A nanobody against a putative bacterial zinc-binding protein

Target, the putative zinc-binding protein (possibly a single domain of it): MNVHSKSLPLIYSCSGCSSAAQMANYIAIQLDRRGDAEMSCIAGVGGNVKSLVRIAISGRPIIAIDGCSLQCVRSCLAKHYVTPTKHILGFVE

Starting nanobody and first template, numbered sequentially along the chain: QVQLQESGGGLVQAGGSLRLSCAASGNTIYLLLMGWYRQAPGKEREFVAAIIEPGMTEYADSVKGRFTISRDNAKNTVYLQMNSLKPEDTAVYYCASLLGEYWGQGTQVTVSS

Modelled complex:
Amino acid sequence: MNVHSKSLPLIYSCSGCSSAAQMANYIAIQLDRRGDAEMSCIAGVGGNVKSLVRIAISGRPIIAIDGCSLQCVRSCLAKHYVTPTKHILGFVE
Amino acid sequence: QVQLQESGGGLVQAGGSLRLSCAASGNTIYLLLMGWYRQAPGKEREFVAAIIEPGMTEYADSVKGRFTISRDNAKNTVYLQMNSLKPEDTAVYYCASLLGEYWGQGTQVTVSS
């Protein structure tokens, strides 16, 4: 069981081999390492892993980074009725 | 908070080159993902390029091979080298901090035929 500060936002990034997806993942890791966000596993949310879904629906602020227009992060969260507080889509506004 | 100041815009003939600079200051967390956007009159703002570090860059298809984004972390400055410029590259170019949604005031680039 991972217990993190309730004041930190959660961060989720898309995965995959594209440069945009790799950039999204790198940013999420850096924010977690700096203590500015807590990175959690989007694959677990998409796969309905109970403990990871519980974190996603906890009410904490969420930063979602989708590297492309498919918006896999947003889709995984939406499956559980979660809307990110900030959504970065590709590298567009 | 973050402050962004673009410079280096101007008038250039088609086929020419221009280098834009973006001086950044403030909370360095928001400087991790930097980018360039552009907006031509009557058009929506469009993505041009983004950078985290050397080798970790992304470009719009319309500029791949012609534009190069780079950064100098010692100076907190981001650059956009624009080669083989075309009239359709004419726009106001904006430096952006994508994580913080901070924007510069923009610099005009005009490419004449």

All structures and binding effects described here were predicted from modelled interfaces, and none was measured.

1. Ile51Met/Leu99Tyr/Glu101Asp weakened predicted binding. In the template's CDR3, Leu99 lay against target Ile27 and Glu101 formed a salt bridge with target Lys86, while CDR2 Ile51 only grazed target Met23. The mutant could not be placed reliably, so its contacts were unknown.

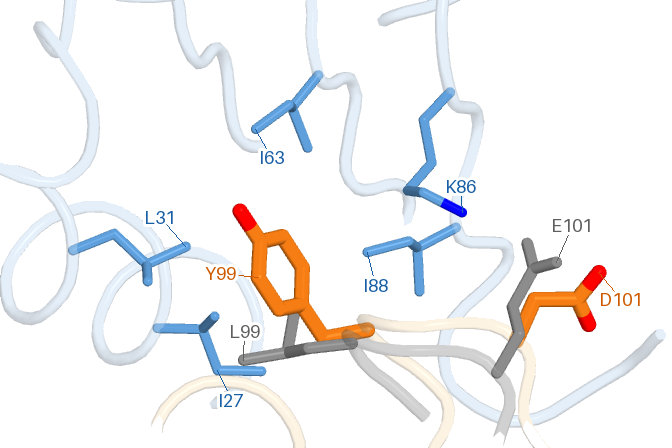
Leu99Tyr and Glu101Asp near target Ile27 and Lys86, with old side chains in gray, new ones in orange and target residues in blue. Dashes in these pictures mark polar contacts in a single prediction; the text follows the consensus of the predictions, so the two can differ.

2. With Leu33Tyr/Ile52Trp, predicted affinity was lower. CDR1 Leu33 had contacted target Ile27 and Phe91, and CDR2 Ile52 had met target Met23, Tyr26 and Ile27. No dependable binding mode emerged, perhaps because this hydrophobic patch lacked room for the aromatic rings.

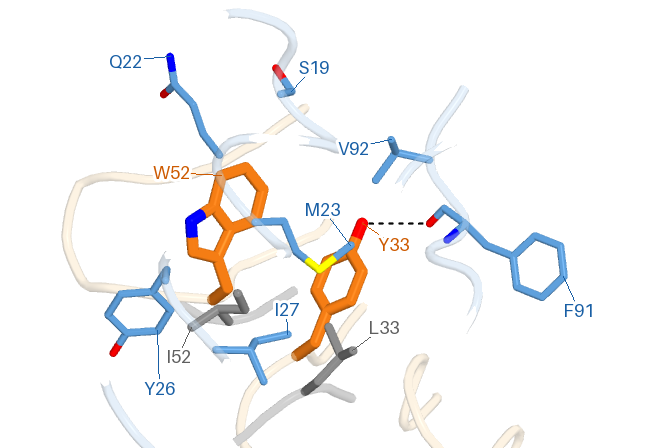
Leu33Tyr and Ile52Trp beside target Met23, Tyr26, Ile27 and Phe91.

3. The modelled interface deteriorated with Ile52Leu/Glu53Ile/Glu101Ile. Isoleucine could supply neither the hydrogen bond from CDR2 Glu53 to target Tyr26 nor the Glu101 salt bridge, and leucine reshaped position 52. The mutant's placement was too uncertain to show which change mattered.

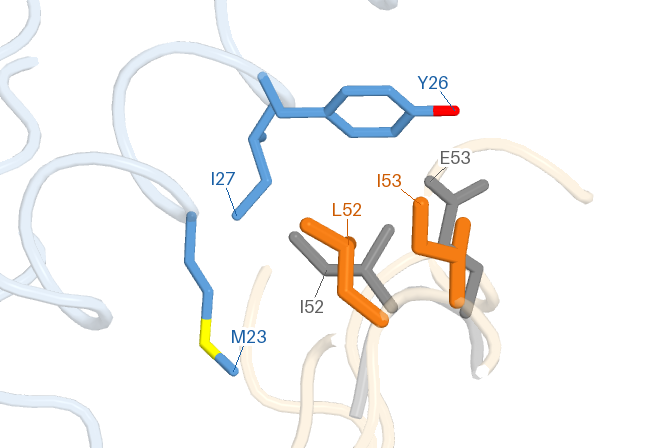
Ile52Leu and Glu53Ile with target Met23, Tyr26 and Ile27.

4. Ala50Trp/Leu98Tyr lowered predicted affinity. CDR2 Ala50 had rested against target Phe91, and CDR3 Leu98 had brushed target Ile88 and Phe91. Crowding around Phe91 was plausible, although the model gave no trustworthy complex to confirm it.

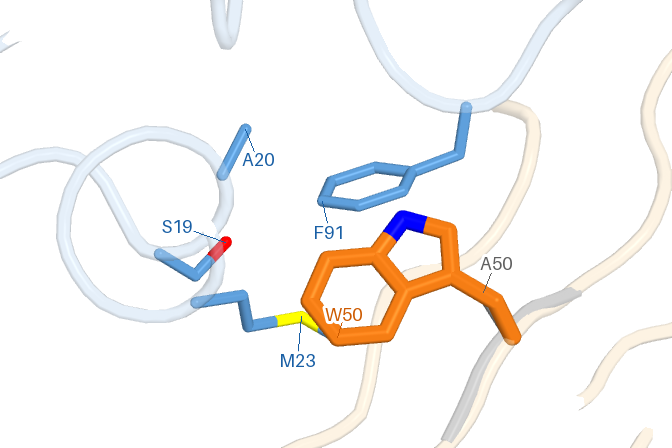
Ala50Trp, laid onto the template's pose, near target Met23 and Phe91.

5. Predicted binding was weaker for Leu32Ile/Met56Ile. CDR1 Leu32 had leaned on target Arg34, and CDR2 Met56 on target Met23 and Tyr26. Both positions stayed hydrophobic, yet the pose became uncertain, suggesting that isoleucine's branching near the backbone fitted poorly at one or both.

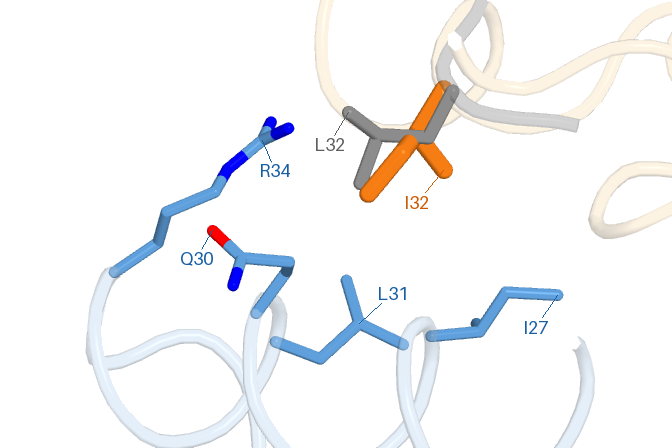
Leu32Ile beside target Gln30, Leu31 and Arg34.

6. Ile52Val/Glu58Asn improved the modelled interface greatly, and this mutant became the template. The smaller Val52 still reached target Met23, Tyr26 and Ile27. In CDR2, Glu58 had hydrogen-bonded to target Ser19 and touched Phe91, whereas Asn58 bonded to the Phe91 backbone. Framework Tyr37 gained a hydrogen bond to the backbone of target Gly90, and the backbone of framework Asp61 gained one to target Glu93, despite their like charges. The nanobody's Leu32 lost target Arg34. Better anchoring of the target's terminal loop may have explained the gain, but neither mutation was tested alone.

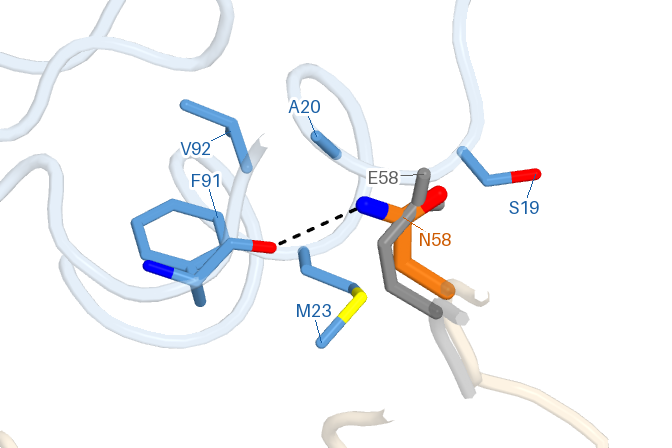
Glu58Asn near target Ser19, Met23 and Phe91.

7. Leu33Ala/Val52Ala gave lower predicted affinity than the new template. Ala33 still touched target Ile27 and Phe91, but Ala52 kept only Tyr26, and the bond from nanobody Asp61 to target Glu93 disappeared. New contacts from nanobody Leu32, Ala50 and Leu99 apparently did not compensate for thinner coverage of the hydrophobic patch.

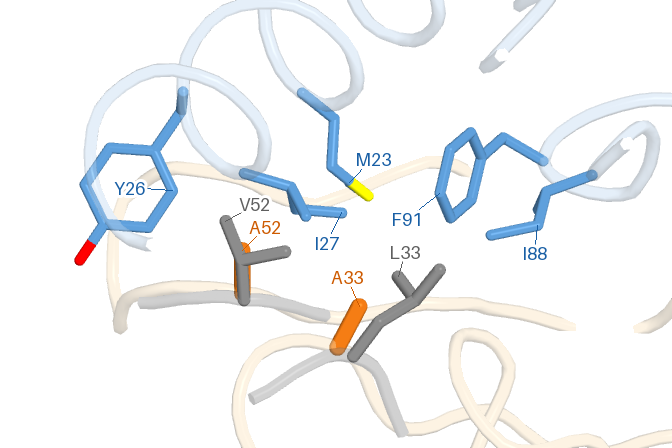
Leu33Ala and Val52Ala facing target Met23, Tyr26, Ile27 and Phe91.

8. Predicted binding was much weaker with Leu33Ile/Asn58Asp/Leu98Ile. Ile33 retained leucine's contacts and added target Met23, and Ile98 stayed against target Phe91. Asp58, like the original glutamate, bonded to target Ser19 instead of the Phe91 backbone. An amide can donate a hydrogen bond to a backbone carbonyl and a carboxylate cannot, which made position 58 a likely, though unisolated, cause.

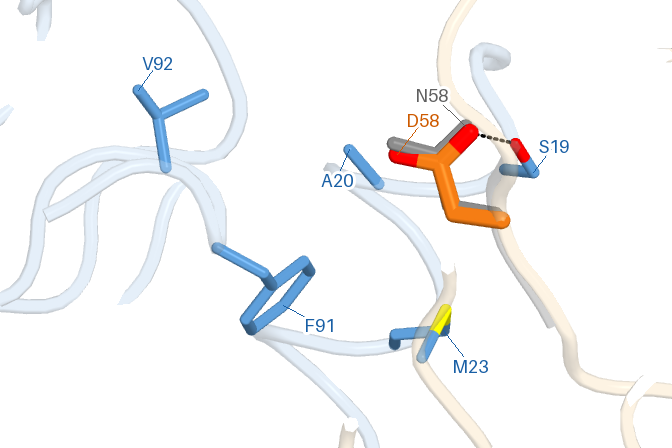
Asn58Asp with target Ser19 and Phe91.

9. Ala50Asp/Ile51Val/Leu99Phe made the modelled interface deteriorate. The nanobody adopted a different pose, in which Asp50 paired with target Arg34 rather than touching Phe91, and Val51 lost isoleucine's marginal contact. Leu99 had met target Ile27 and bonded through its backbone to Lys86; Phe99 instead spread across target Tyr26, Ile27, Gln30, Leu31 and Arg34. Placing a charge beside Phe91 may have disfavored the earlier arrangement.

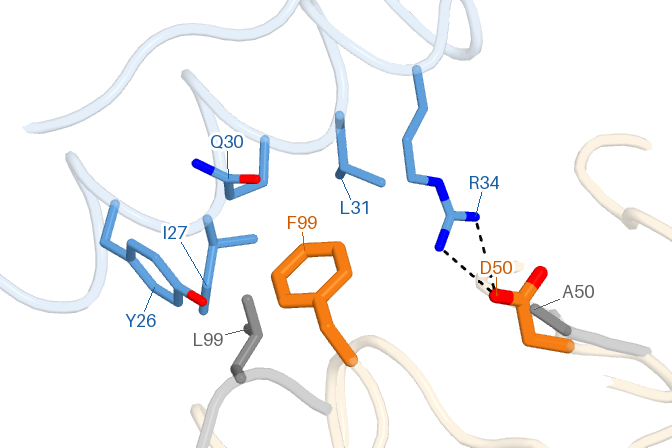
Leu99Phe and Ala50Asp with target Tyr26, Ile27, Gln30, Leu31 and Arg34, the old binder laid onto the new pose.

10. For Leu32Ser/Gly100Phe, predicted affinity was far lower. Ser32 exchanged leucine's contact with target Ile27 for a hydrogen bond to Arg34, and nanobody Ala50 lost target Phe91. CDR3 Phe100, like glycine, only skimmed target Lys86. Lost nonpolar contact or a less flexible CDR3 could have been responsible.

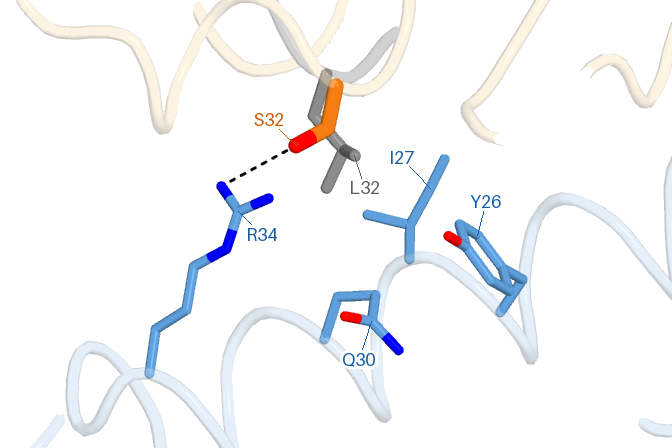
Leu32Ser near target Ile27 and Arg34.

11. Ile29Leu/Tyr59Glu left predicted binding essentially unchanged, and the template was kept. In CDR1, Leu29 retained isoleucine's contact with target Asp36 but not Leu31. In CDR2, Glu59 lost tyrosine's faint contact with target Glu93. Neither lost contact seemed important.

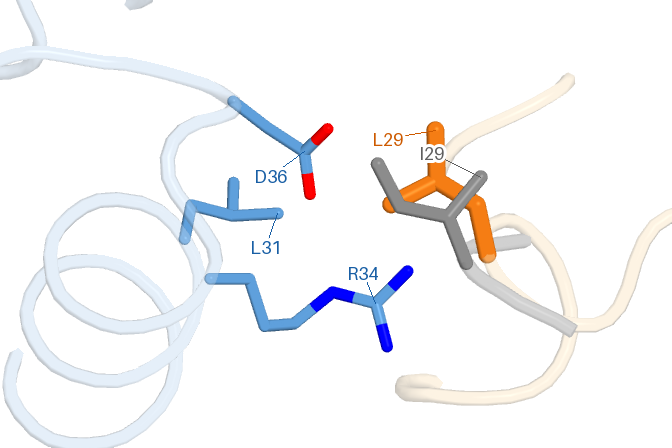
Ile29Leu beside target Leu31 and Asp36.

12. Pro54Gly/Glu101Asp strengthened predicted binding and was carried forward. CDR2 Pro54 had made no lasting contact, whereas the Gly54 backbone hydrogen-bonded to target Tyr26. Nanobody Leu32, Met56 and Leu98 gained contacts with target Gln30, Gln22 and Gly90, respectively. The salt bridge at position 101 was already absent from the template, and aspartate made no steady contact either. Glycine's flexibility and free backbone NH offered the likelier explanation, although the mutations were not separated.

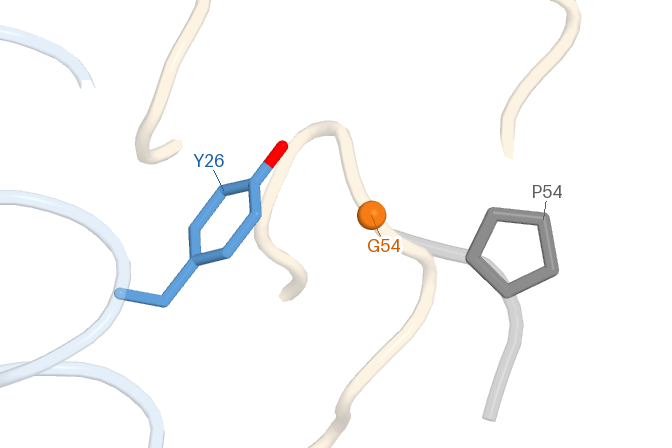
Pro54Gly next to target Tyr26, the old binder laid onto the new pose.

13. The modelled interface improved with Thr28Ser/Ile29Ser/Tyr30Leu, all in CDR1, and this mutant became the template. Ser29 replaced isoleucine's contacts with target Leu31 and Asp36 by a hydrogen bond to Asp36, plausibly because a hydroxyl suited that carboxylate better. Position 28 remained at the fringe of target Arg34, position 30 stayed out of steady contact, and nanobody Glu53 lost its bond to target Tyr26. No single mutation could be credited.

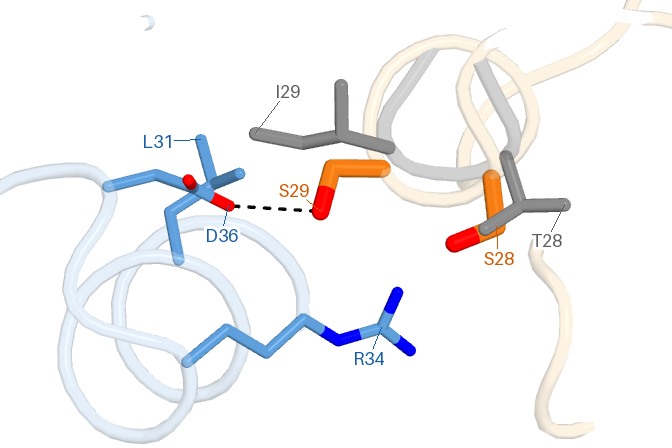
Ile29Ser and Thr28Ser near target Leu31, Arg34 and Asp36.

14. Leu32Ile/Ala50Val lowered predicted affinity sharply. Ile32 kept target Leu31 and Arg34 but lost Gln30, while Val50 added target Met23 to its Phe91 contact. These modest shifts did not explain so large a drop, although every replacement tried at either position had appeared in a poorer mutant.

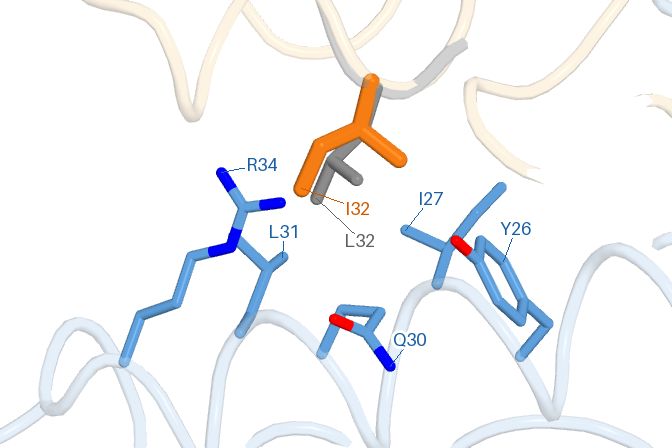
Leu32Ile with target Gln30, Leu31 and Arg34.

15. With Thr57Arg/Leu99Arg, predicted binding became far weaker. CDR2 Arg57, like threonine, hardly reached target Ser19 and Met23. Arg99 gave up leucine's contacts with target Ile27 and Ile88 and its backbone bond to Lys86. Nanobody Tyr37 and Asn58 also lost their bonds to the target backbone. A positive charge probably suited this nonpolar site beside a lysine poorly.

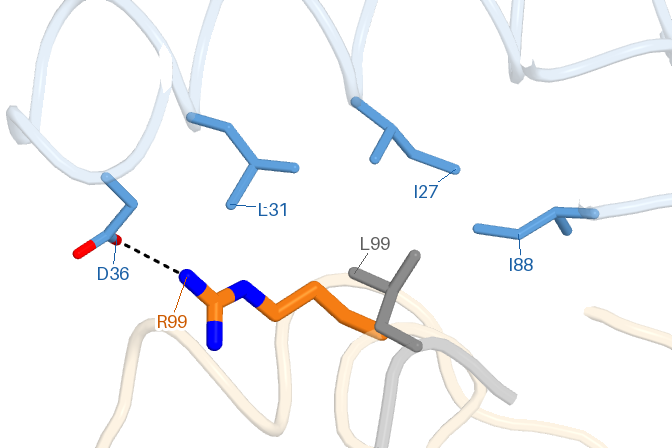
Leu99Arg near target Ile27 and Ile88.

16. Predicted affinity stayed about the same with Leu98Ile/Leu99Ile, so the template was retained. Ile98 kept target Phe91 but lost Gly90, and Ile99 preserved leucine's contacts with target Ile27, Ile88 and Lys86. These sites appeared to accept either aliphatic shape.

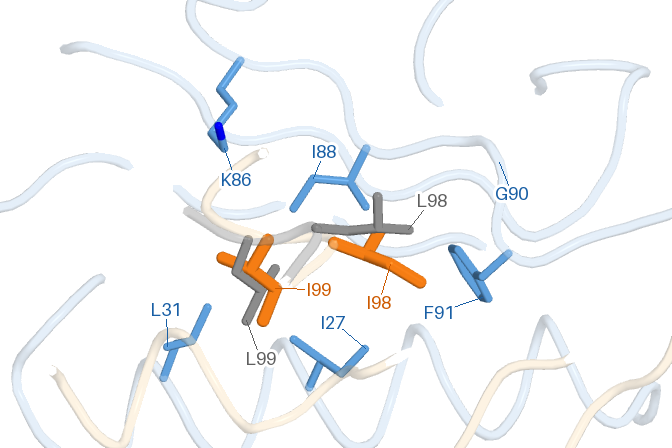
Leu99Ile and Leu98Ile with target Ile27, Lys86, Ile88, Gly90 and Phe91.

The best design was mutant 13, which carried Thr28Ser/Ile29Ser/Tyr30Leu/Ile52Val/Pro54Gly/Glu58Asn/Glu101Asp. Its interface was modelled confidently, and its predicted binding was far stronger than that of the starting nanobody.

Final sequence: QVQLQESGGGLVQAGGSLRLSCAASGNSSLLLLMGWYRQAPGKEREFVAAIVEGGMTNYADSVKGRFTISRDNAKNTVYLQMNSLKPEDTAVYYCASLLGDYWGQGTQVTVSS

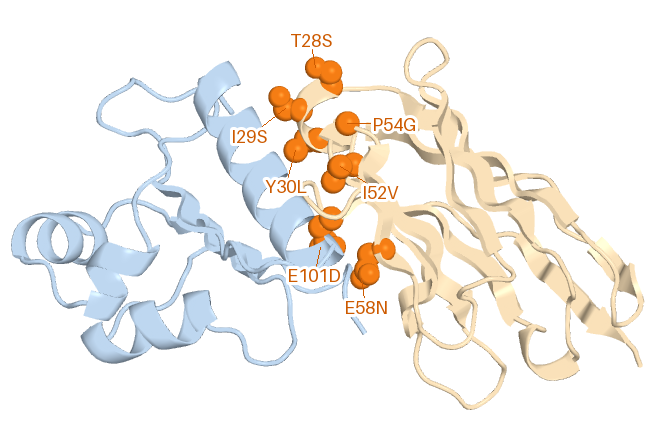
The final complex, with the target in pale blue, the binder in pale orange and side chains that differ from the start as orange spheres.

Overall, the predictions favored moderately sized nonpolar side chains over the target's helical Met23, Tyr26 and Ile27 and the neighboring Ile88 and Phe91. The nanobody supplied these with Leu33, Phe47, a small Ala50, Val52, Met56, and leucine or isoleucine at 98 and 99, while Leu32 covered target Gln30, Leu31 and Arg34.

Around this core, the predictions favored hydrogen-bonding partners: nanobody Asn58 and Tyr37 for the backbone of target Phe91 and Gly90, Ser29 for target Asp36, and the backbones of Gly54, Asp61 and Leu99 for target Tyr26, Glu93 and Lys86. Nanobody Glu53 ended in a salt bridge with target Arg34.

The predictions argued against aromatics at nanobody positions 33, 50, 52 and 98–100, alanines at 33 and 52 together, charges at 50 or 99, an acid at 58, and replacing Leu32. Since mutations always came in groups, these preferences for individual positions remained inferences.